The target was ribosomal silencing factor RsfS from Planctomycetaceae.

Target sequence: MRGKETVVLDLRAVTPLFDFFVISTGSNTRQTRAMAEEVNRVLKGQGSPRQAVEGLEPGSWIVQDYGDIVLHVFTPEDRDRYDLEHLWGDAPKIEWSKLILDGAVSA

Starting nanobody, numbered sequentially: QVQLQESGGGLVQAGGSLRLSCTASGRTAIVFSMGWFRQAPGKEREFVATVNWLFGDTDYADSVKGRFTISRDNAKNTVYLQMNSLKPEDTAVYYCAALRLGRGGGSGTGAYWGQGTQVTVSS

All structures and binding outcomes here came from calculation, not experiment.

The first variant, with alanine in place of Leu99 and glycine in place of Arg103 in the nanobody's CDR3, was predicted to bind about as well as the starting design, which remained the template. Ala99 kept contact with target Leu99 but exchanged target Trp96 for Ile100. Gly103 made a backbone hydrogen bond to target Asp68, which the arginine had only grazed.

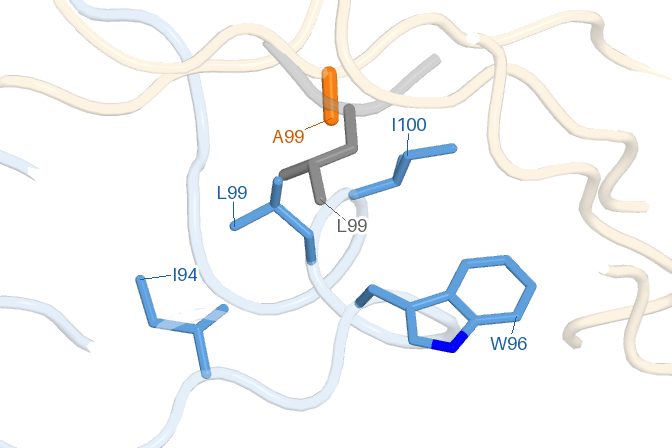
Alanine (orange) in place of Leu99 (gray), with target Trp96, Leu99 and Ile100 (blue). The close-ups each come from a single predicted structure, whose polar contacts are dashed; some don't hold up in repeat predictions, and the text doesn't count them.

Leucine in place of Asn52 in CDR2, with arginine in place of Gly105 in CDR3, gave a large predicted loss. Asn52 had rested against target Trp96, while Gly105 had no steady partner. The variant could not be placed reliably on the target, leaving the cause unresolved.

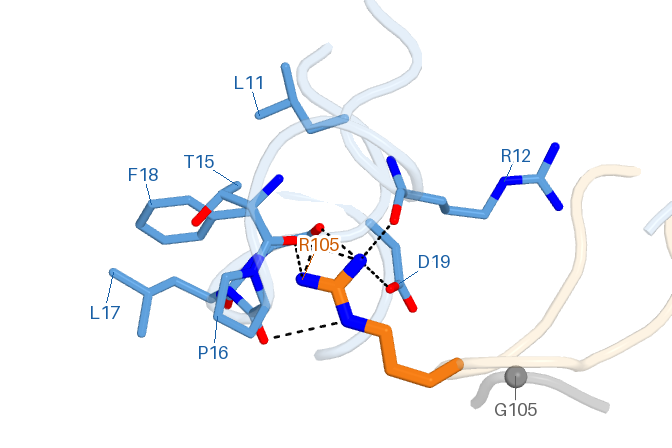
Arginine in place of Gly105, with target Arg12, Phe18 and Asp19.

Alanine in place of Arg27 and isoleucine in place of Val31, both in CDR1, were predicted to stabilize the complex, and this variant became the template. Position 27 still had no lasting contact, and position 31 kept its backbone hydrogen bond to target Gln46. Framework Trp113 left target Leu101. These contacts did not explain the gain.

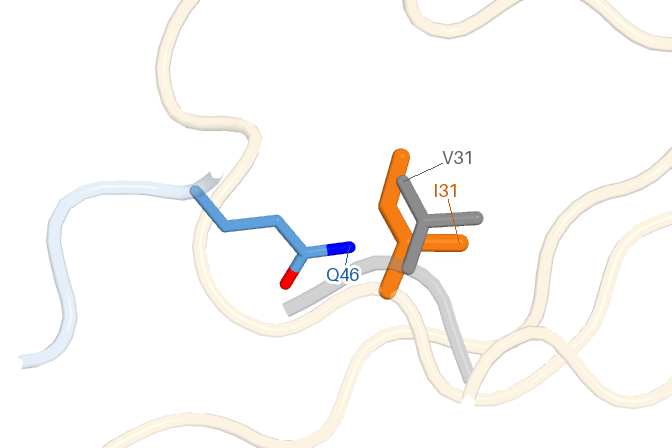
Isoleucine in place of Val31, with target Gln46.

Glycine in place of Arg103, on its own, left predicted binding essentially unchanged and was not retained. A backbone hydrogen bond to target Asp68 succeeded the arginine's packing there, perhaps an even exchange.

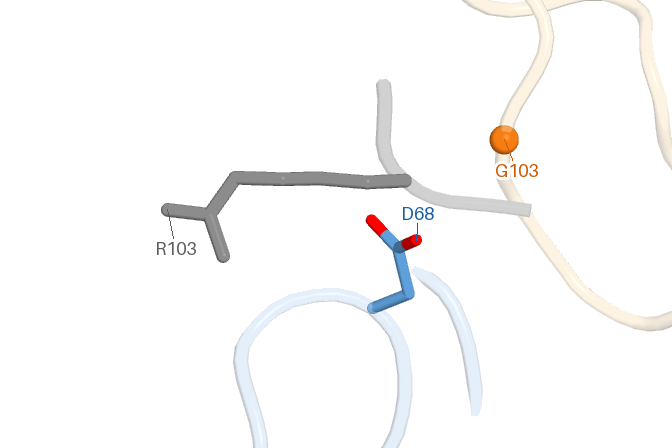
Glycine in place of Arg103, with target Asp68 and the old binder overlaid on the new pose.

With lysine in place of Ile30 in CDR1 and serine in place of Asp57 in CDR2, the nanobody was a poorer predicted binder. Ile30 had lain against hydrophobic target Leu43 and Ile69. Lysine instead formed a salt bridge with target Asp68 and took over the backbone bond to target Gln46 from binder Ile31. Position 57 made only faint contact either way, so lost hydrophobic packing seemed the likelier cause.

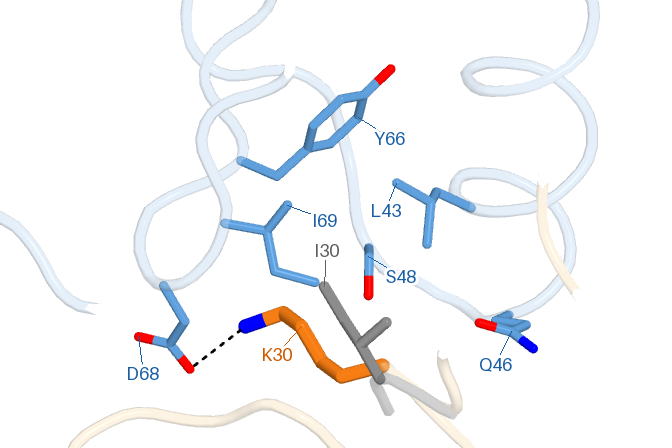
Lysine in place of Ile30, with target Leu43, Gln46, Asp68 and Ile69.

Alanine in place of Phe55 in CDR2 and isoleucine in place of Thr109 in CDR3 were predicted to destabilize the complex greatly. The phenylalanine had sat among target Lys4, Thr6, Ser24, Met35, Val39 and Leu71, and the threonine against target Phe20. No dependable pose emerged. Removing so enclosed a ring was plausibly costly, although neither replacement was isolated.

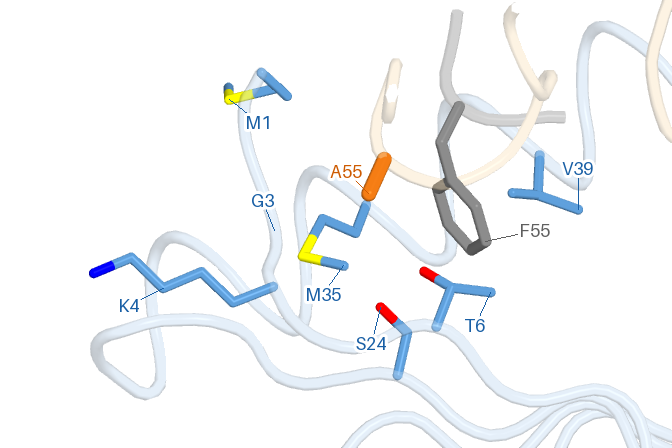
Alanine in place of Phe55, with target Thr6, Ser24, Met35 and Val39.

A variant with leucine in place of Ile30 and valine in place of CDR3's Leu101 came out behind in the prediction. Leu30 left target Leu43 and Ile69 for Asp68, while the shorter Val101 kept target Phe20 but no longer reached Ile69. Both thus withdrew from the same hydrophobic residue, and either could have contributed.

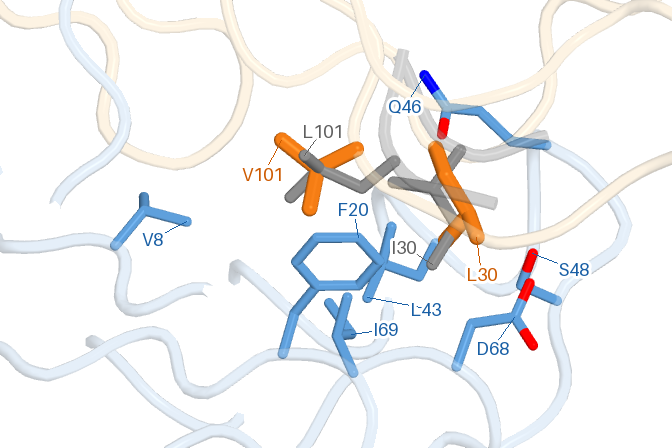
Leucine in place of Ile30 and valine in place of Leu101, with target Phe20, Leu43 and Ile69.

Alanine in place of Leu99, paired with aspartate in place of Ala111 in CDR3, produced a predicted loss. Ala99 again traded target Trp96 for Ile100, and Asp111 found no steady partner. The pose shifted, moving framework Phe37 onto target Ile100 and Leu101 and separating binder Thr109 from target Phe20. The new packing apparently did not repay what was surrendered.

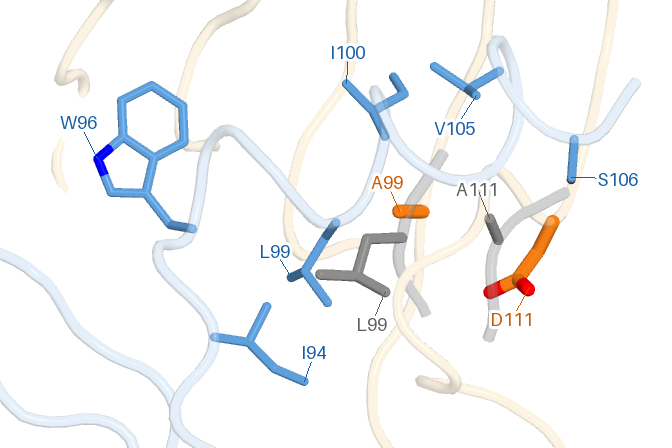
Alanine in place of Leu99 and aspartate in place of Ala111, with target Trp96, Leu99 and Ile100.

Threonine in place of Ser33 in CDR1 and asparagine in place of Arg103 were expected to make a weaker binder. Thr33 still met target Trp96, but Asn103 only brushed target Asp68. The nanobody shifted, and its Thr50 lost target Ser97. The two replacements' effects could not be separated.

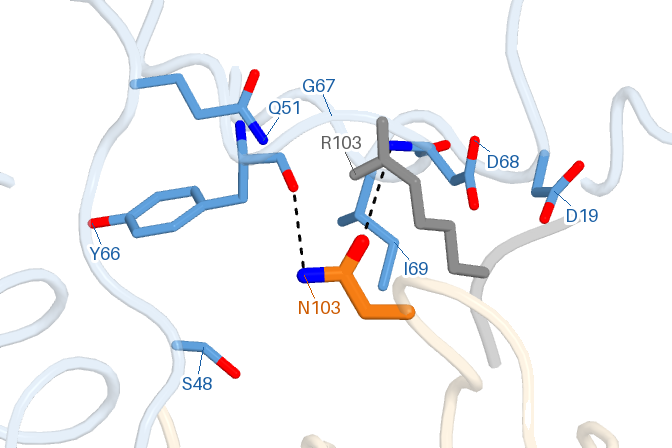
Asparagine in place of Arg103, with target Asp19, Asp68 and Ile69.

Leucine in place of Trp53 in CDR2 brought a predicted gain and entered the template. Both side chains merely skimmed target Val42 and Gln46. A bulky ring seemed unnecessary here, but the contacts did not show why leucine was preferred.

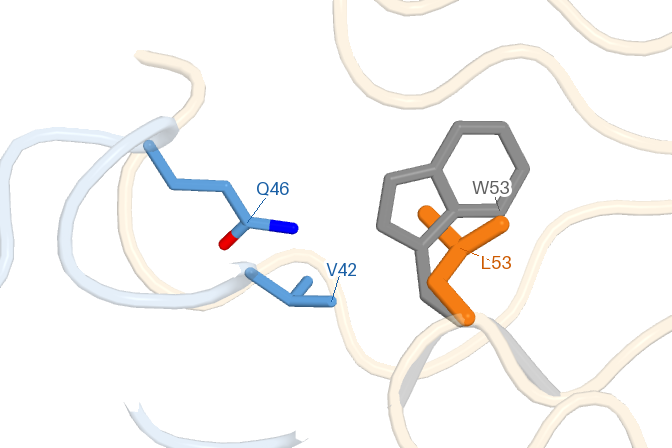
Leucine in place of Trp53, with target Val42 and Gln46.

Serine in place of Ile30 was predicted to destabilize the complex. The small polar side chain gave up packing with target Leu43, Ser48 and Ile69, and binder Ile31 lost its backbone bond to target Gln46. Lysine and leucine had also abandoned Leu43 and Ile69, suggesting that this site recognized isoleucine's branched shape as well as its hydrophobicity.

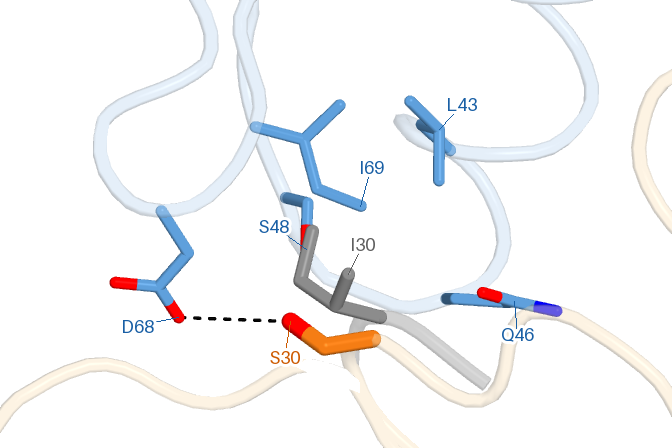
Serine in place of Ile30, with target Leu43, Gln46, Ser48 and Ile69.

Glutamine in place of Phe55 made a poorer predicted binder. Gln55 hydrogen-bonded to target Thr6 and Ser24 and retained Met35, but lost Val39 and Leu71. Satisfying the pocket's polar groups apparently could not compensate for leaving its hydrophobic part uncovered.

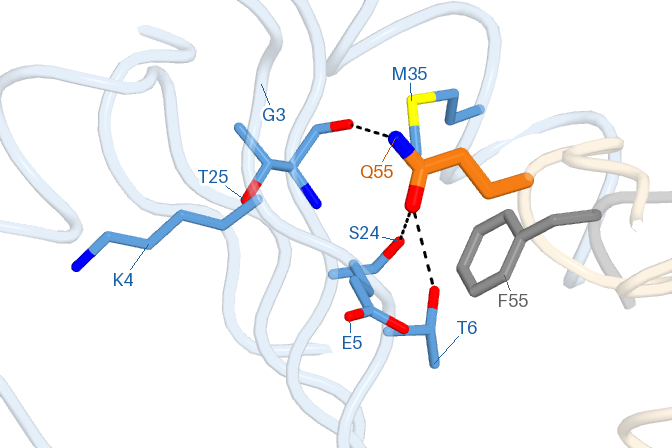
Glutamine in place of Phe55, with target Thr6, Ser24 and Met35.

With valine in place of Leu99 and aspartate in place of Ala111, the variant came out ahead in the prediction and became the template. Val99 left target Trp96 to lie against target Leu99 and Ile100, while Asp111 had no stable contact. As the pose shifted, binder Phe32 gained target Leu99, and binder Phe37 gained target Ile100 and Leu101. The alanine and aspartate pair had made similar contacts yet fallen behind, so valine may have filled the space better, although the templates also differed.

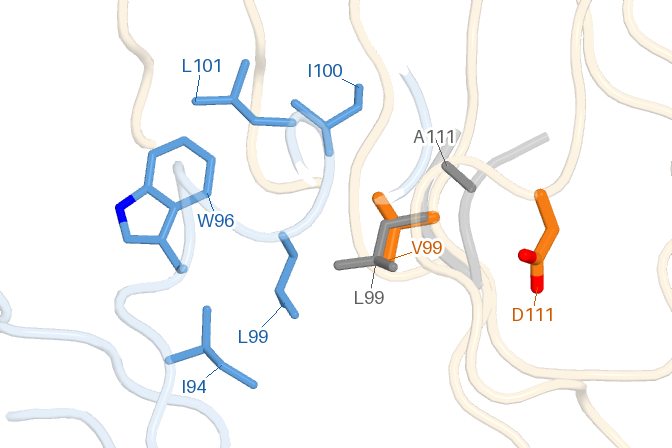
Valine in place of Leu99 and aspartate in place of Ala111, with target Trp96, Leu99, Ile100 and Leu101.

Leucines in place of both Asn52 and Arg103 were expected to give a much weaker binder. Leu52 kept target Trp96 and added Thr6, but Leu103 forfeited the salt bridge that arginine now made with target Asp19. Binder Phe32, Phe37 and Phe47 also lost contacts along the target's C-terminal helix. Both variants containing Leu52 fared very poorly, casting suspicion on it without isolating it.

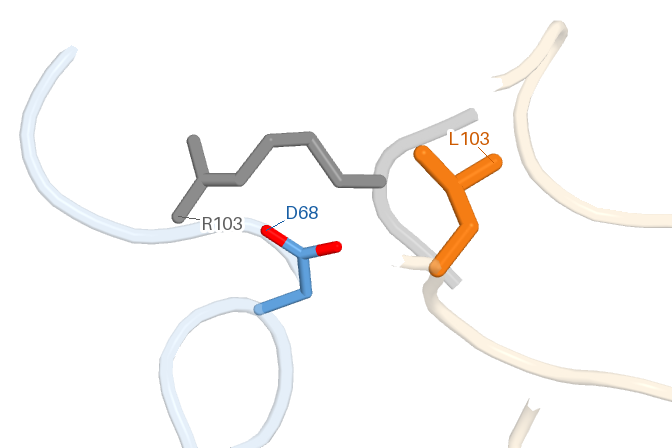
Leucine in place of Arg103, with target Asp68 and the old binder overlaid on the new pose.

Glycine in place of Leu101 and tyrosine in place of Gly110, both in CDR3, led to a steep predicted loss. The leucine had covered target Val8, Phe20 and Ile69, while Gly110 had lain just beside the target's C-terminal helix. Lost packing or crowding by tyrosine might have been responsible, but there was no trustworthy pose to distinguish them.

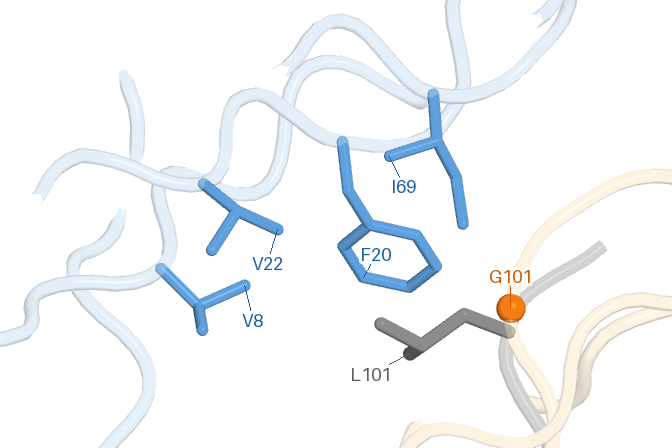
Glycine in place of Leu101, with target Val8, Phe20, Val22 and Ile69.

Glycine in place of Arg103, combined with glutamate in place of Thr109, came out behind in the prediction. Gly103 exchanged the salt bridge with target Asp19 for a backbone bond to Asp68, and binder Gly106 lost its bond to target Arg12. Glu109 left target Leu99 and Asp102, possibly repelled by the latter's like charge.

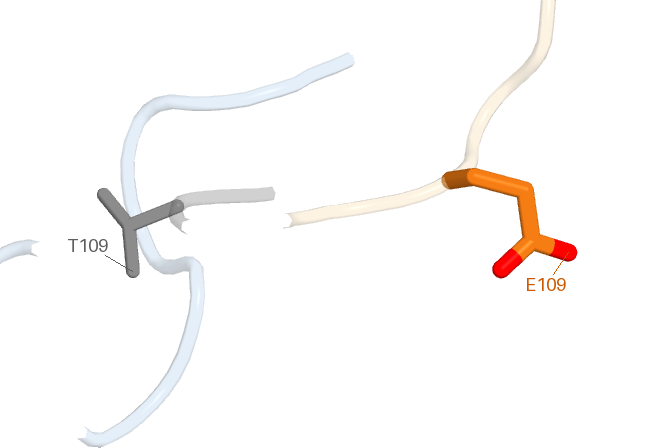
Glutamate in place of Thr109, with the old binder overlaid on the new pose and no target residue near enough to draw.

Glycine in place of Thr109 came out about level in the prediction, and the template stood. Packing against target Leu99 and Asp102 faded to a light touch, suggesting that the threonine side chain contributed little.

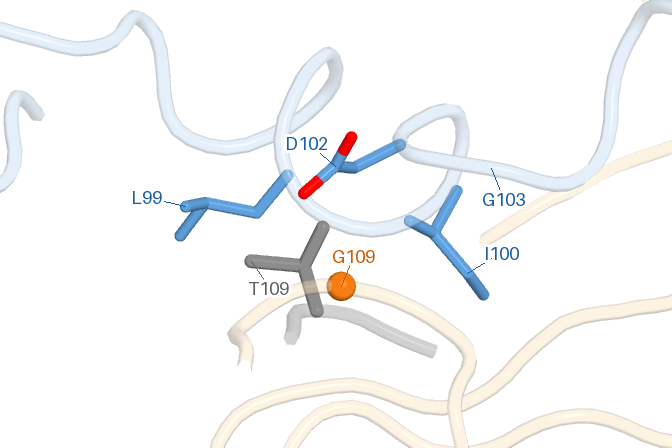
Glycine in place of Thr109, with target Leu99, Ile100 and Asp102.

Proline in place of Phe55 and tyrosine in place of Asp59, both in CDR2, made a far poorer predicted binder. Phe55 had occupied its pocket, and Asp59 had hydrogen-bonded to target Ser97. The variant's position was uncertain, but proline probably could not fill that pocket and may have distorted the loop.

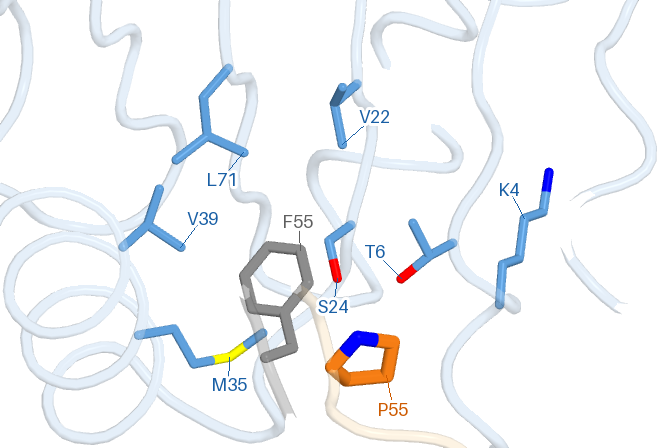
Proline in place of Phe55, with target Met35, Val39 and Leu71.

The best design carried Ala27, Ile31, Leu53, Val99 and Asp111, and was a far better predicted binder than the start, with a confidently modelled interface.

Final nanobody: QVQLQESGGGLVQAGGSLRLSCTASGATAIIFSMGWFRQAPGKEREFVATVNLLFGDTDYADSVKGRFTISRDNAKNTVYLQMNSLKPEDTAVYYCAAVRLGRGGGSGTGDYWGQGTQVTVSS

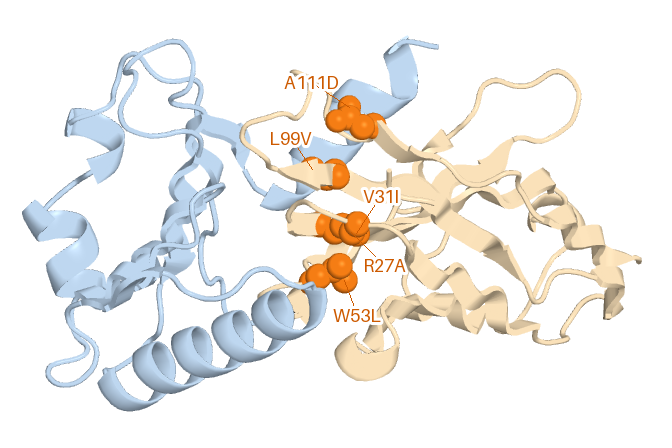
The final complex, with the target pale blue, the binder pale orange and the replaced side chains as orange spheres.

The predictions favored a binder that covered the hydrophobic surface of RsfS with closely fitting side chains. The clearest preferences were an aromatic Phe55 against target Met35, Val39 and Leu71, and a β-branched Ile30 against target Leu43 and Ile69. Paired replacements also supported keeping binder Leu101 over target Val8, Phe20 and Ile69, and binder Asn52 beside target Trp96. The nanobody's Phe32, Phe37, Phe47 and compact Val99 supplied a nonpolar face for the target's C-terminal helix, while its Asp57, Arg72 and Arg103 formed salt bridges with target Lys4, Glu38 and Asp19, respectively. There was room for smaller side chains at binder positions 27, 53 and 109. The predictions argued against shrinking the hydrophobic anchors at 30, 55 and 101, or trading their packing for new polar bonds.